Target, a lysozyme from Vibrionaceae: MKYNRLIGTVLFGAVAITGTLEGQRNQAYQDPGGVWTVCFGETAGVRQDMSYSDQQCAMMLASSLNYHNEPLENLHYQLPPNVHIAALDFSYNLGTNALRRSTLYRKLKQRDIEGACQEFNRWVYLNGKDCRVAQNRCRGIVTRREIETQLCLGQISVRDALMKLGHTPSDAEVMYDL

Starting design, a 68-residue minibinder with three helices: MEFEDDDEEDAERRALAAEFRKEFFGIGDDDEEEVEKVADALDRFLDELEEDEETRLEAIARLYLAIR

Structure prediction before any mutation:
Amino acid sequence: MKYNRLIGTVLFGAVAITGTLEGQRNQAYQDPGGVWTVCFGETAGVRQDMSYSDQQCAMMLASSLNYHNEPLENLHYQLPPNVHIAALDFSYNLGTNALRRSTLYRKLKQRDIEGACQEFNRWVYLNGKDCRVAQNRCRGIVTRREIETQLCLGQISVRDALMKLGHTPSDAEVMYDL
Amino acid sequence: MEFEDDDEEDAERRALAAEFRKEFFGIGDDDEEEVEKVADALDRFLDELEEDEETRLEAIARLYLAIR
């Protein structure tokens, strides 16, 4: 399989997973921390008056995921697509610096795939609060780590993950304006 | 010349398309009619993934918007 097709397929899978997990807001809004946010959770340079089309938001997501893929490209071997998509969602959600510092990334560099897949569930804190505690109202982070773990371990497919998130894939005629 | 390389590339292309159909559309090999309807569109998408980065990202964005 040519590298460009493999990486493009991985990026598409990540767009589907991350896009569903983040949701889309075409007009800039403030998150609970007061940070200006737009599209699929983009914050860099976002101001109150910014608004984007659906196409612009999708392009920003694809471009941002491509950027967040850099540490995974530097592994010098091909990850299985499911592992790659899970790690890329993690990189998007927490940032490339968090990925680079993680035991997850160290285990990927050692080619310990299963060991790396067990590392996602350690990342369940938001602003110092444990998201497993219902009172902290961030259970969605725990759910995201669980999906990344199951995808990484091959327990669910991308399609399984999307369906669990309430997504129903379109047929080919709708998808390509057939 | 590279006829064997072309045959190997075609086999990889078919394998990728089959995996993509199953992973994202739930279409197995048993449904020949649905496989044919999707095959040409997937071939075009896979060709776009081989282009430059901007073309690849645009193809990904377009497909995502179509299926979400």

The site is mostly helical. Target Phe12 lies in a largely nonpolar stretch with Gly8, Val15 and Ala16, and the binder also meets target Arg5, the segment from Asp54 to Asn66, Val158, and the tail around Met175. All structures here are computed, and every rise, fall or lack of change is a calculated estimate rather than a measurement.

What happens when the binder takes Arg21Tyr and Leu42Phe?

Predicted affinity is much higher, and both replacements carry forward. In binder helix 2, Leu42 has no steady target contact, whereas Phe42 rests against target Gly8 and Phe12. Its ring plausibly fills space beside the tiny glycine. Position 21 makes no lasting contact either way, but the pose shifts, and neither replacement can be credited alone.

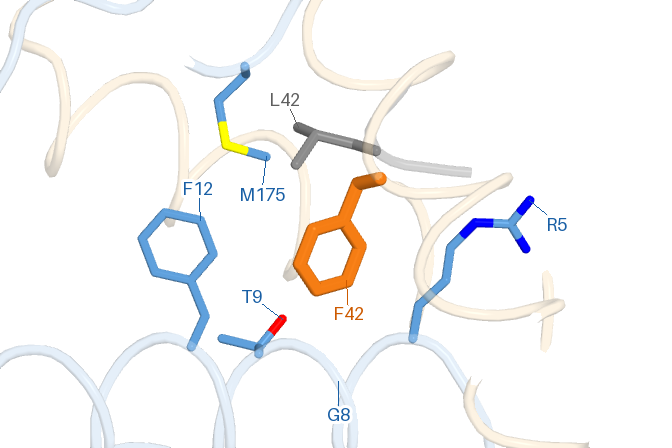
Leu42Phe near target Gly8 and Phe12, with the old binder laid onto the new pose, the old side chain gray, the new one orange and target residues blue. These views use one predicted model apiece and draw its polar contacts as dashes; a bond that most other predictions lack is treated as absent in the text.

How do Val38Tyr, Thr55Ala and Ala59Ile fare on top of that?

This design has much lower predicted affinity than the best design so far and is dropped. Binder Val38 grazes target Ala172, Met175 and Tyr176, while none of the new residues holds a contact. The pose shifts and binder Arg13 loses several partners, but the contacts single out no cause.

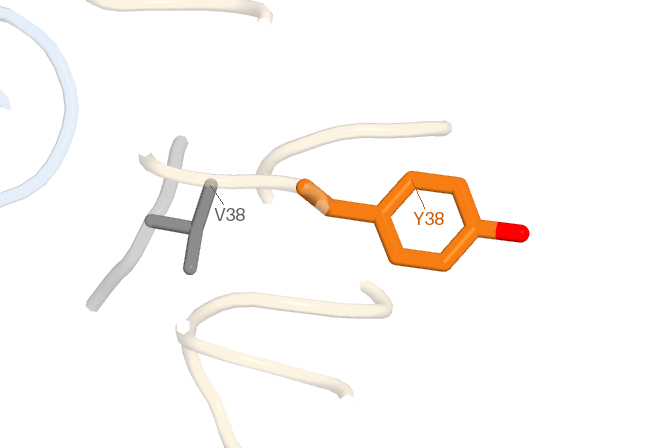
Val38Tyr, with the old binder laid onto the new pose and no target residue close enough to draw.

What about Val38Tyr with Val35Leu and Glu48Leu?

Predicted affinity is higher, so all three join the best design so far. In a shifted pose, Tyr38 lies against target Ala172, Glu173 and Tyr176 and hydrogen-bonds to Glu173. Leu48 brushes target Leu178, while position 35 stays out of contact. Better coverage of the target's tail may help, though each replacement's share is unknown.

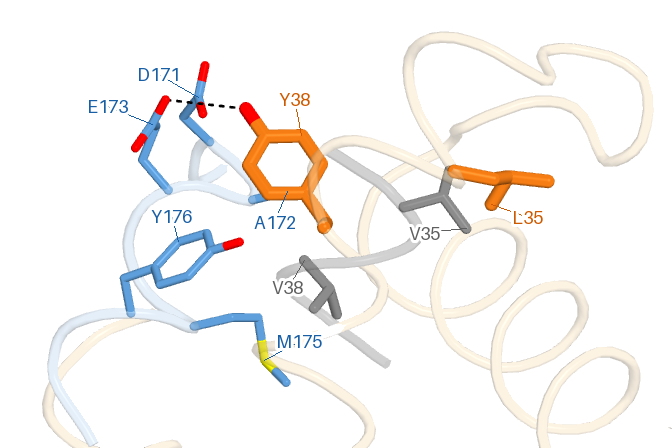
Val38Tyr and Val35Leu, with target Ala172, Glu173 and Tyr176.

Does Gly28Asp make a difference?

Predicted affinity is about the same, and glycine stays. Neither residue at this binder loop position engages the target, so the added charge has no evident partner there.

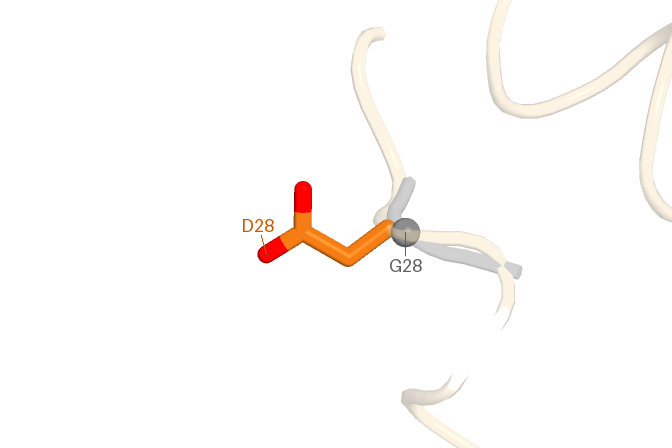
Gly28Asp, with no target residue near enough to draw.

What follows from Ile27Glu and Tyr64Phe?

The pair gives lower predicted affinity and is set aside. Binder loop position 27 trades a light touch on target Ala172 for contact with Arg159. In helix 3, Phe64 keeps the tyrosine's contacts with target Val15, Ala16 and Gly19 and adds Phe40. The lost hydroxyl or the new loop charge could be costly, but the contacts do not settle it.

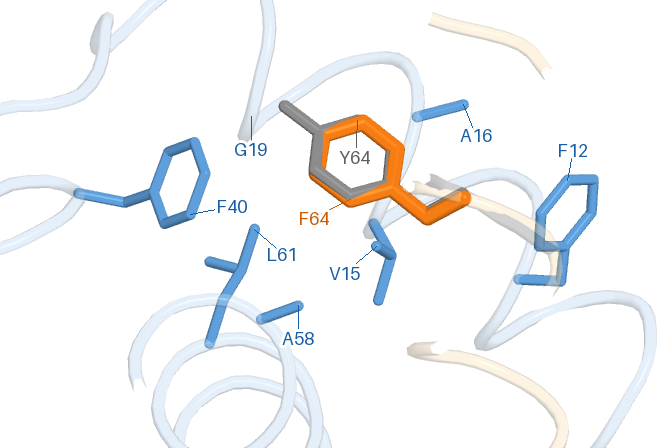
Tyr64Phe among target Val15, Ala16, Gly19 and Phe40.

How does the binder respond to Glu23Asp and Leu63Met?

Its predicted affinity is lower, and neither is kept. In helix 1, Glu23 lies against target Ser157 and Val158 and hydrogen-bonds to the Val158 backbone. Aspartate, one carbon shorter, apparently cannot reach and retains only the backbone bond to target Arg159. Met63 also exchanges target Met175 for Val174, so either replacement could contribute.

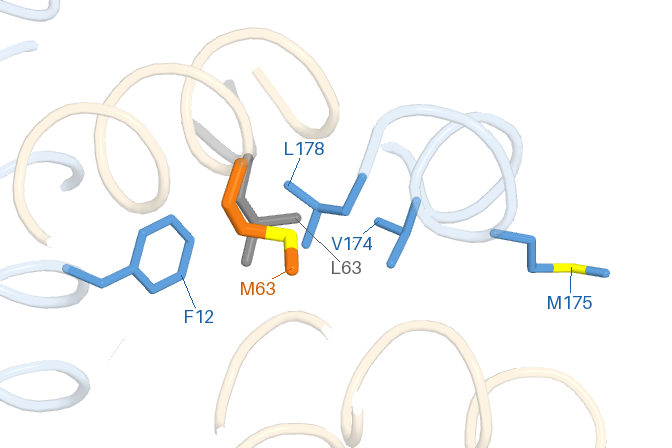
Leu63Met beside target Phe12, Val174, Met175 and Leu178.

What does Ala17Gly do?

It leaves predicted affinity essentially unchanged and is not adopted. This helix 1 position has no steady target contact in either form. Glycine often destabilizes helices, but no clear penalty appears here.

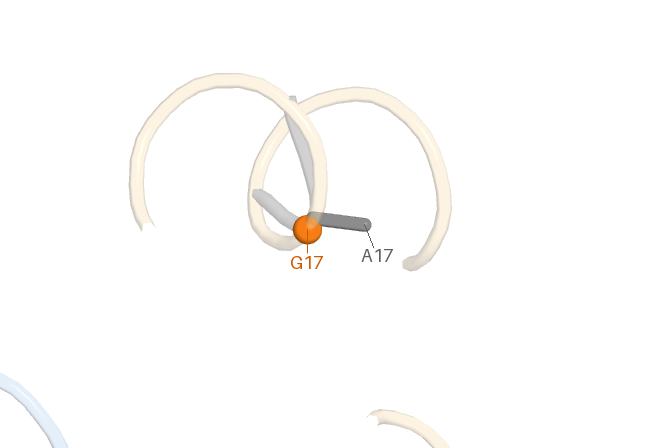
Ala17Gly, with no target residue within drawing range.

Where do Phe20Tyr, Arg44Lys and Tyr64Arg lead?

They lead to much lower predicted affinity and are discarded. Binder position 20 leaves target Phe12 and Met175 for Thr9 and Pro81. Arg64 hydrogen-bonds to target Thr20 and the Ala16 backbone, but brings a charge beside nonpolar Val15 and Phe40. Position 44 stays out of contact. Added polarity at two hydrophobic contacts may outweigh the new bonds.

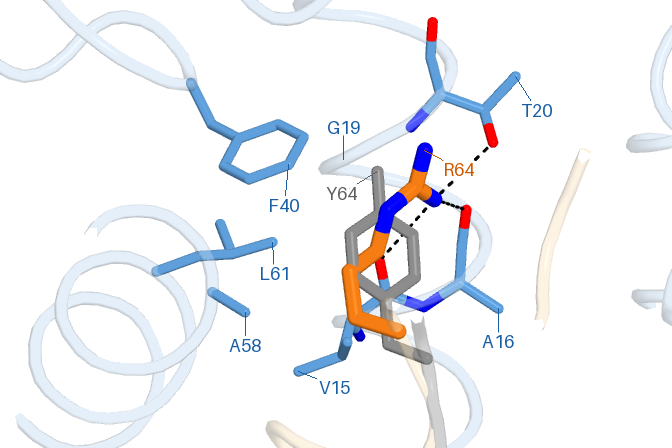
Tyr64Arg among target Val15, Ala16, Thr20 and Phe40.

What is the effect of Glu9Leu with Phe24Trp?

Predicted affinity is much lower, so both helix 1 replacements are dropped. Leu9 cannot form the glutamate's salt bridge with target Arg5. Trp24 keeps target Phe12, Gly13 and Val158 and adds Ala16 and Leu162. The lost charge pair or a strained fit of the larger ring could be responsible; extra contacts alone guarantee nothing.

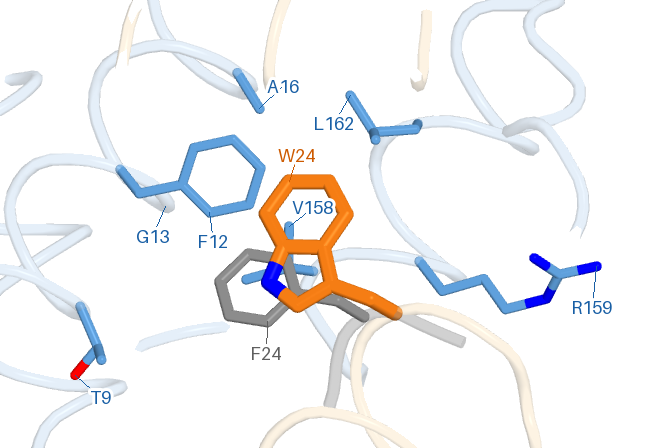
Phe24Trp near target Phe12, Gly13, Val158 and Leu162.

Does Glu8Asp matter?

Predicted affinity holds roughly level, and Glu8 remains. The replacement shortens a helix 1 side chain while preserving its charge, and neither version has a steady target partner.

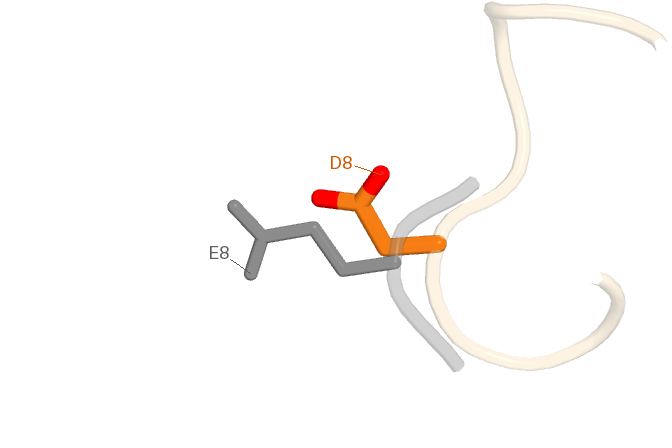
Glu8Asp, with no target residue close enough to show.

How do Glu12Leu, Leu16Ile and Phe45Tyr work out?

Predicted affinity is much lower, the binder cannot be placed reliably, and the design is dropped. Beforehand, binder Glu12 forms salt bridges with target Lys2 and Arg5, binder Leu16 touches that arginine, and Phe45 meets target Phe12, Met175 and Leu178. Removing the charge or burying a hydroxyl might hurt, but the new contacts are unknown.

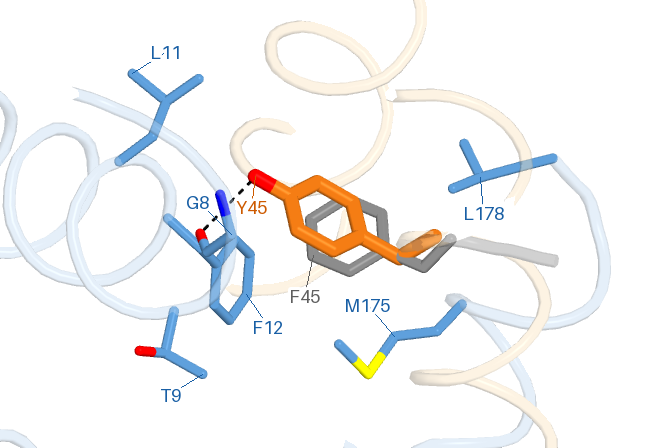
Phe45Tyr with target Phe12, Met175 and Leu178.

What comes of Leu63Asn alone?

Predicted affinity is lower, and leucine stays. From helix 3, Leu63 sits against target Phe12, Met175 and Leu178. Asparagine keeps the first two and swaps the last for Tyr176, but its polar amide probably suits these oily neighbors poorly.

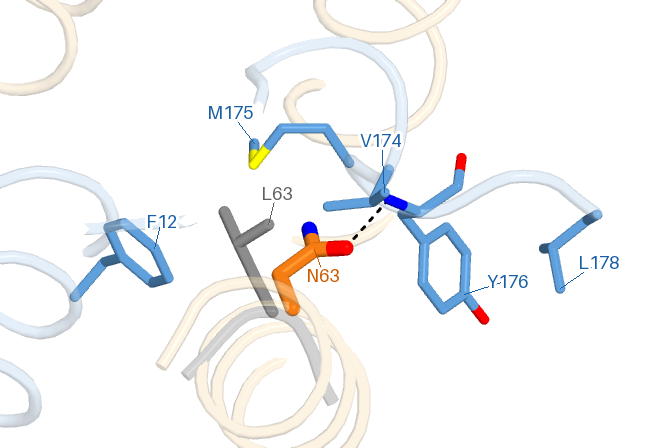
Leu63Asn beside target Phe12, Met175, Tyr176 and Leu178.

And Ala59Ile alone?

This replacement gives higher predicted affinity and carries forward. Ala59 in helix 3 only skims target Leu178, whereas the larger isoleucine settles against it, suggesting a better hydrophobic fit. Binder Arg62 also meets Leu178, and Arg44 hydrogen-bonds to its backbone. The earlier loss involving Ala59Ile may therefore reflect Thr55Ala, the combination or the different background.

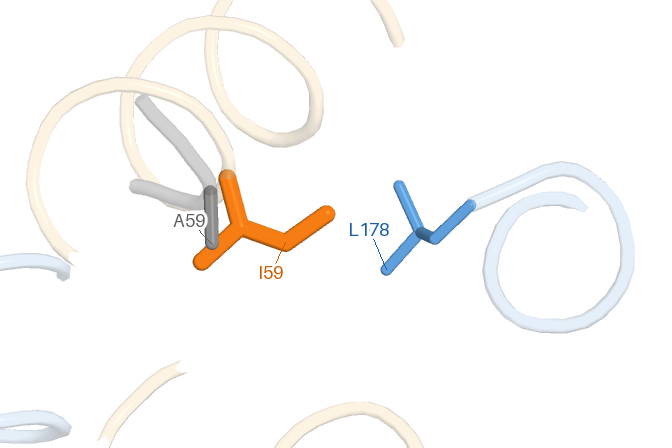
Ala59Ile next to target Leu178.

What do Arg44Gly and Ala61Thr bring?

They bring much lower predicted affinity, with no dependable pose, and neither is retained. In the best design so far, Arg44 bonds to the target Leu178 backbone and Ala61 nestles against target Ala58 and Met59. Glycine removes the arginine side chain and may loosen helix 2, while threonine may crowd a tight spot; both explanations are tentative.

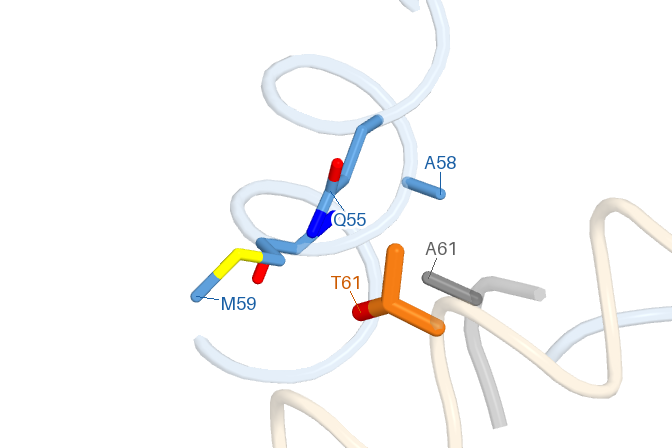
Ala61Thr with target Gln55, Ala58 and Met59.

How does Phe25Met compare?

With methionine, predicted affinity is lower, so Phe25 stays in helix 1. Its ring spans target Ser170, Asp171, Ala172, Val174 and Met175, while methionine reaches only Ala172 and Met175. A broad ring seems to cover this tail better than a slim, flexible chain.

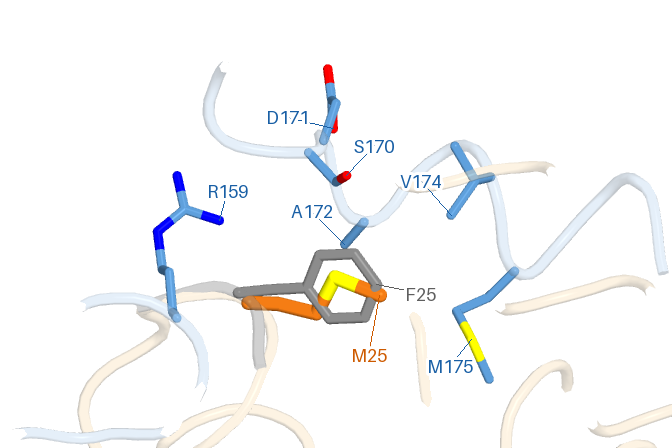
Phe25Met near target Ser170, Ala172, Val174 and Met175.

What if Tyr38Val restores the original residue?

Predicted affinity is little changed, and Tyr38 is retained. Valine only brushes target Ala172 and Tyr176 and loses Glu173. The tyrosine's fuller contact thus appears dispensable here, a caution against crediting it for the earlier gain.

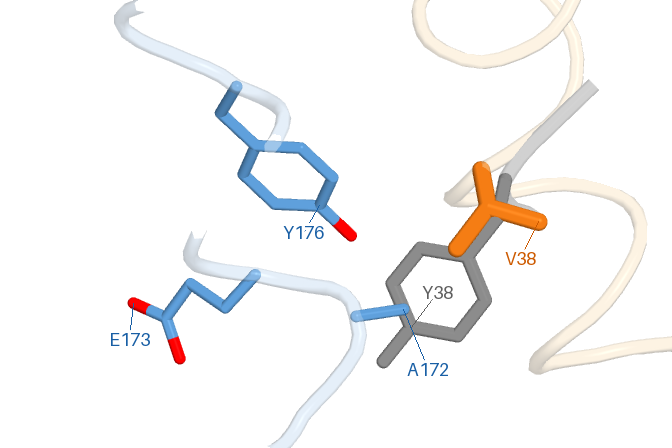
Tyr38Val beside target Ala172, Glu173 and Tyr176.

What results from Glu9Met and Glu53Lys?

The design shows about the same predicted affinity and is not adopted. Binder position 9 loses its salt bridge to target Arg5, and position 53 in helix 3 loses its hydrogen bond to target Asn66. Neither link looks essential, which makes Phe24Trp the likelier, though unproven, problem in its pairing with Glu9Leu.

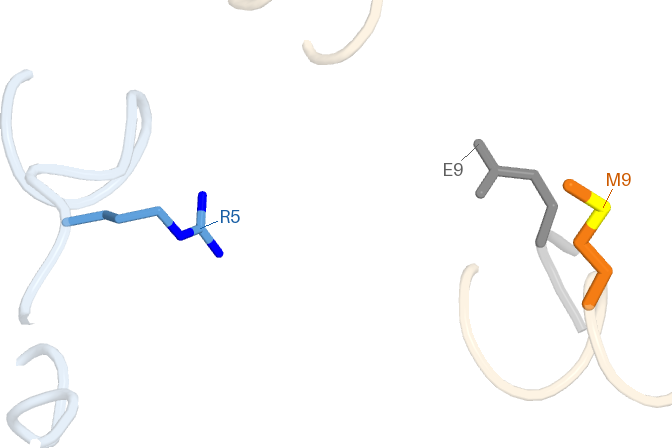
Glu9Met near target Arg5.

The best design overall carries Arg21Tyr, Val35Leu, Val38Tyr, Leu42Phe, Glu48Leu and Ala59Ile. Its predicted affinity is much higher than the start's, and its interface is modelled with confidence.

Final sequence: MEFEDDDEEDAERRALAAEFYKEFFGIGDDDEEELEKYADAFDRFLDLLEEDEETRLEIIARLYLAIR

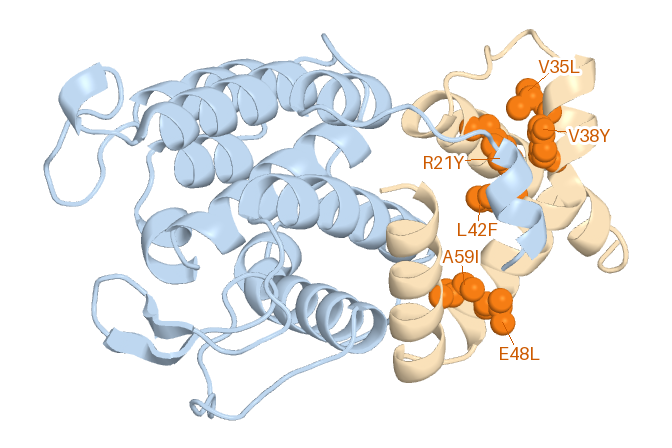
The final complex, with the target pale blue, the binder pale orange and side chains that differ from the start as orange spheres.

What, then, does this target want from a binder?

The predictions favor hydrophobic coverage of target Phe12, Met175 and Leu178, supplied by binder Phe20, Phe24, Phe25, Phe45, Ile59, Ile60 and Leu63. Single replacements give the clearest support for a broad ring at 25, isoleucine over alanine at 59 and a nonpolar side chain at 63. Tyr21 and Phe42 are favored as a pair, although in the final complex Tyr21 touches target Ala172 and Met175 while Phe42 has no steady contact.

With less certainty, because they changed only in groups, the predictions favor keeping binder Glu12 near target Arg5, Glu23 and Arg44 for their reach to the target backbone, a small Ala61 and an aromatic Tyr64. They discourage adding polarity to the hydrophobic face and, tentatively, extra bulk at 24 or 61. Binder positions 8, 17, 28 and 38 tolerate the single replacements tried, as 9 and 53 tolerate methionine and lysine, without a predicted gain.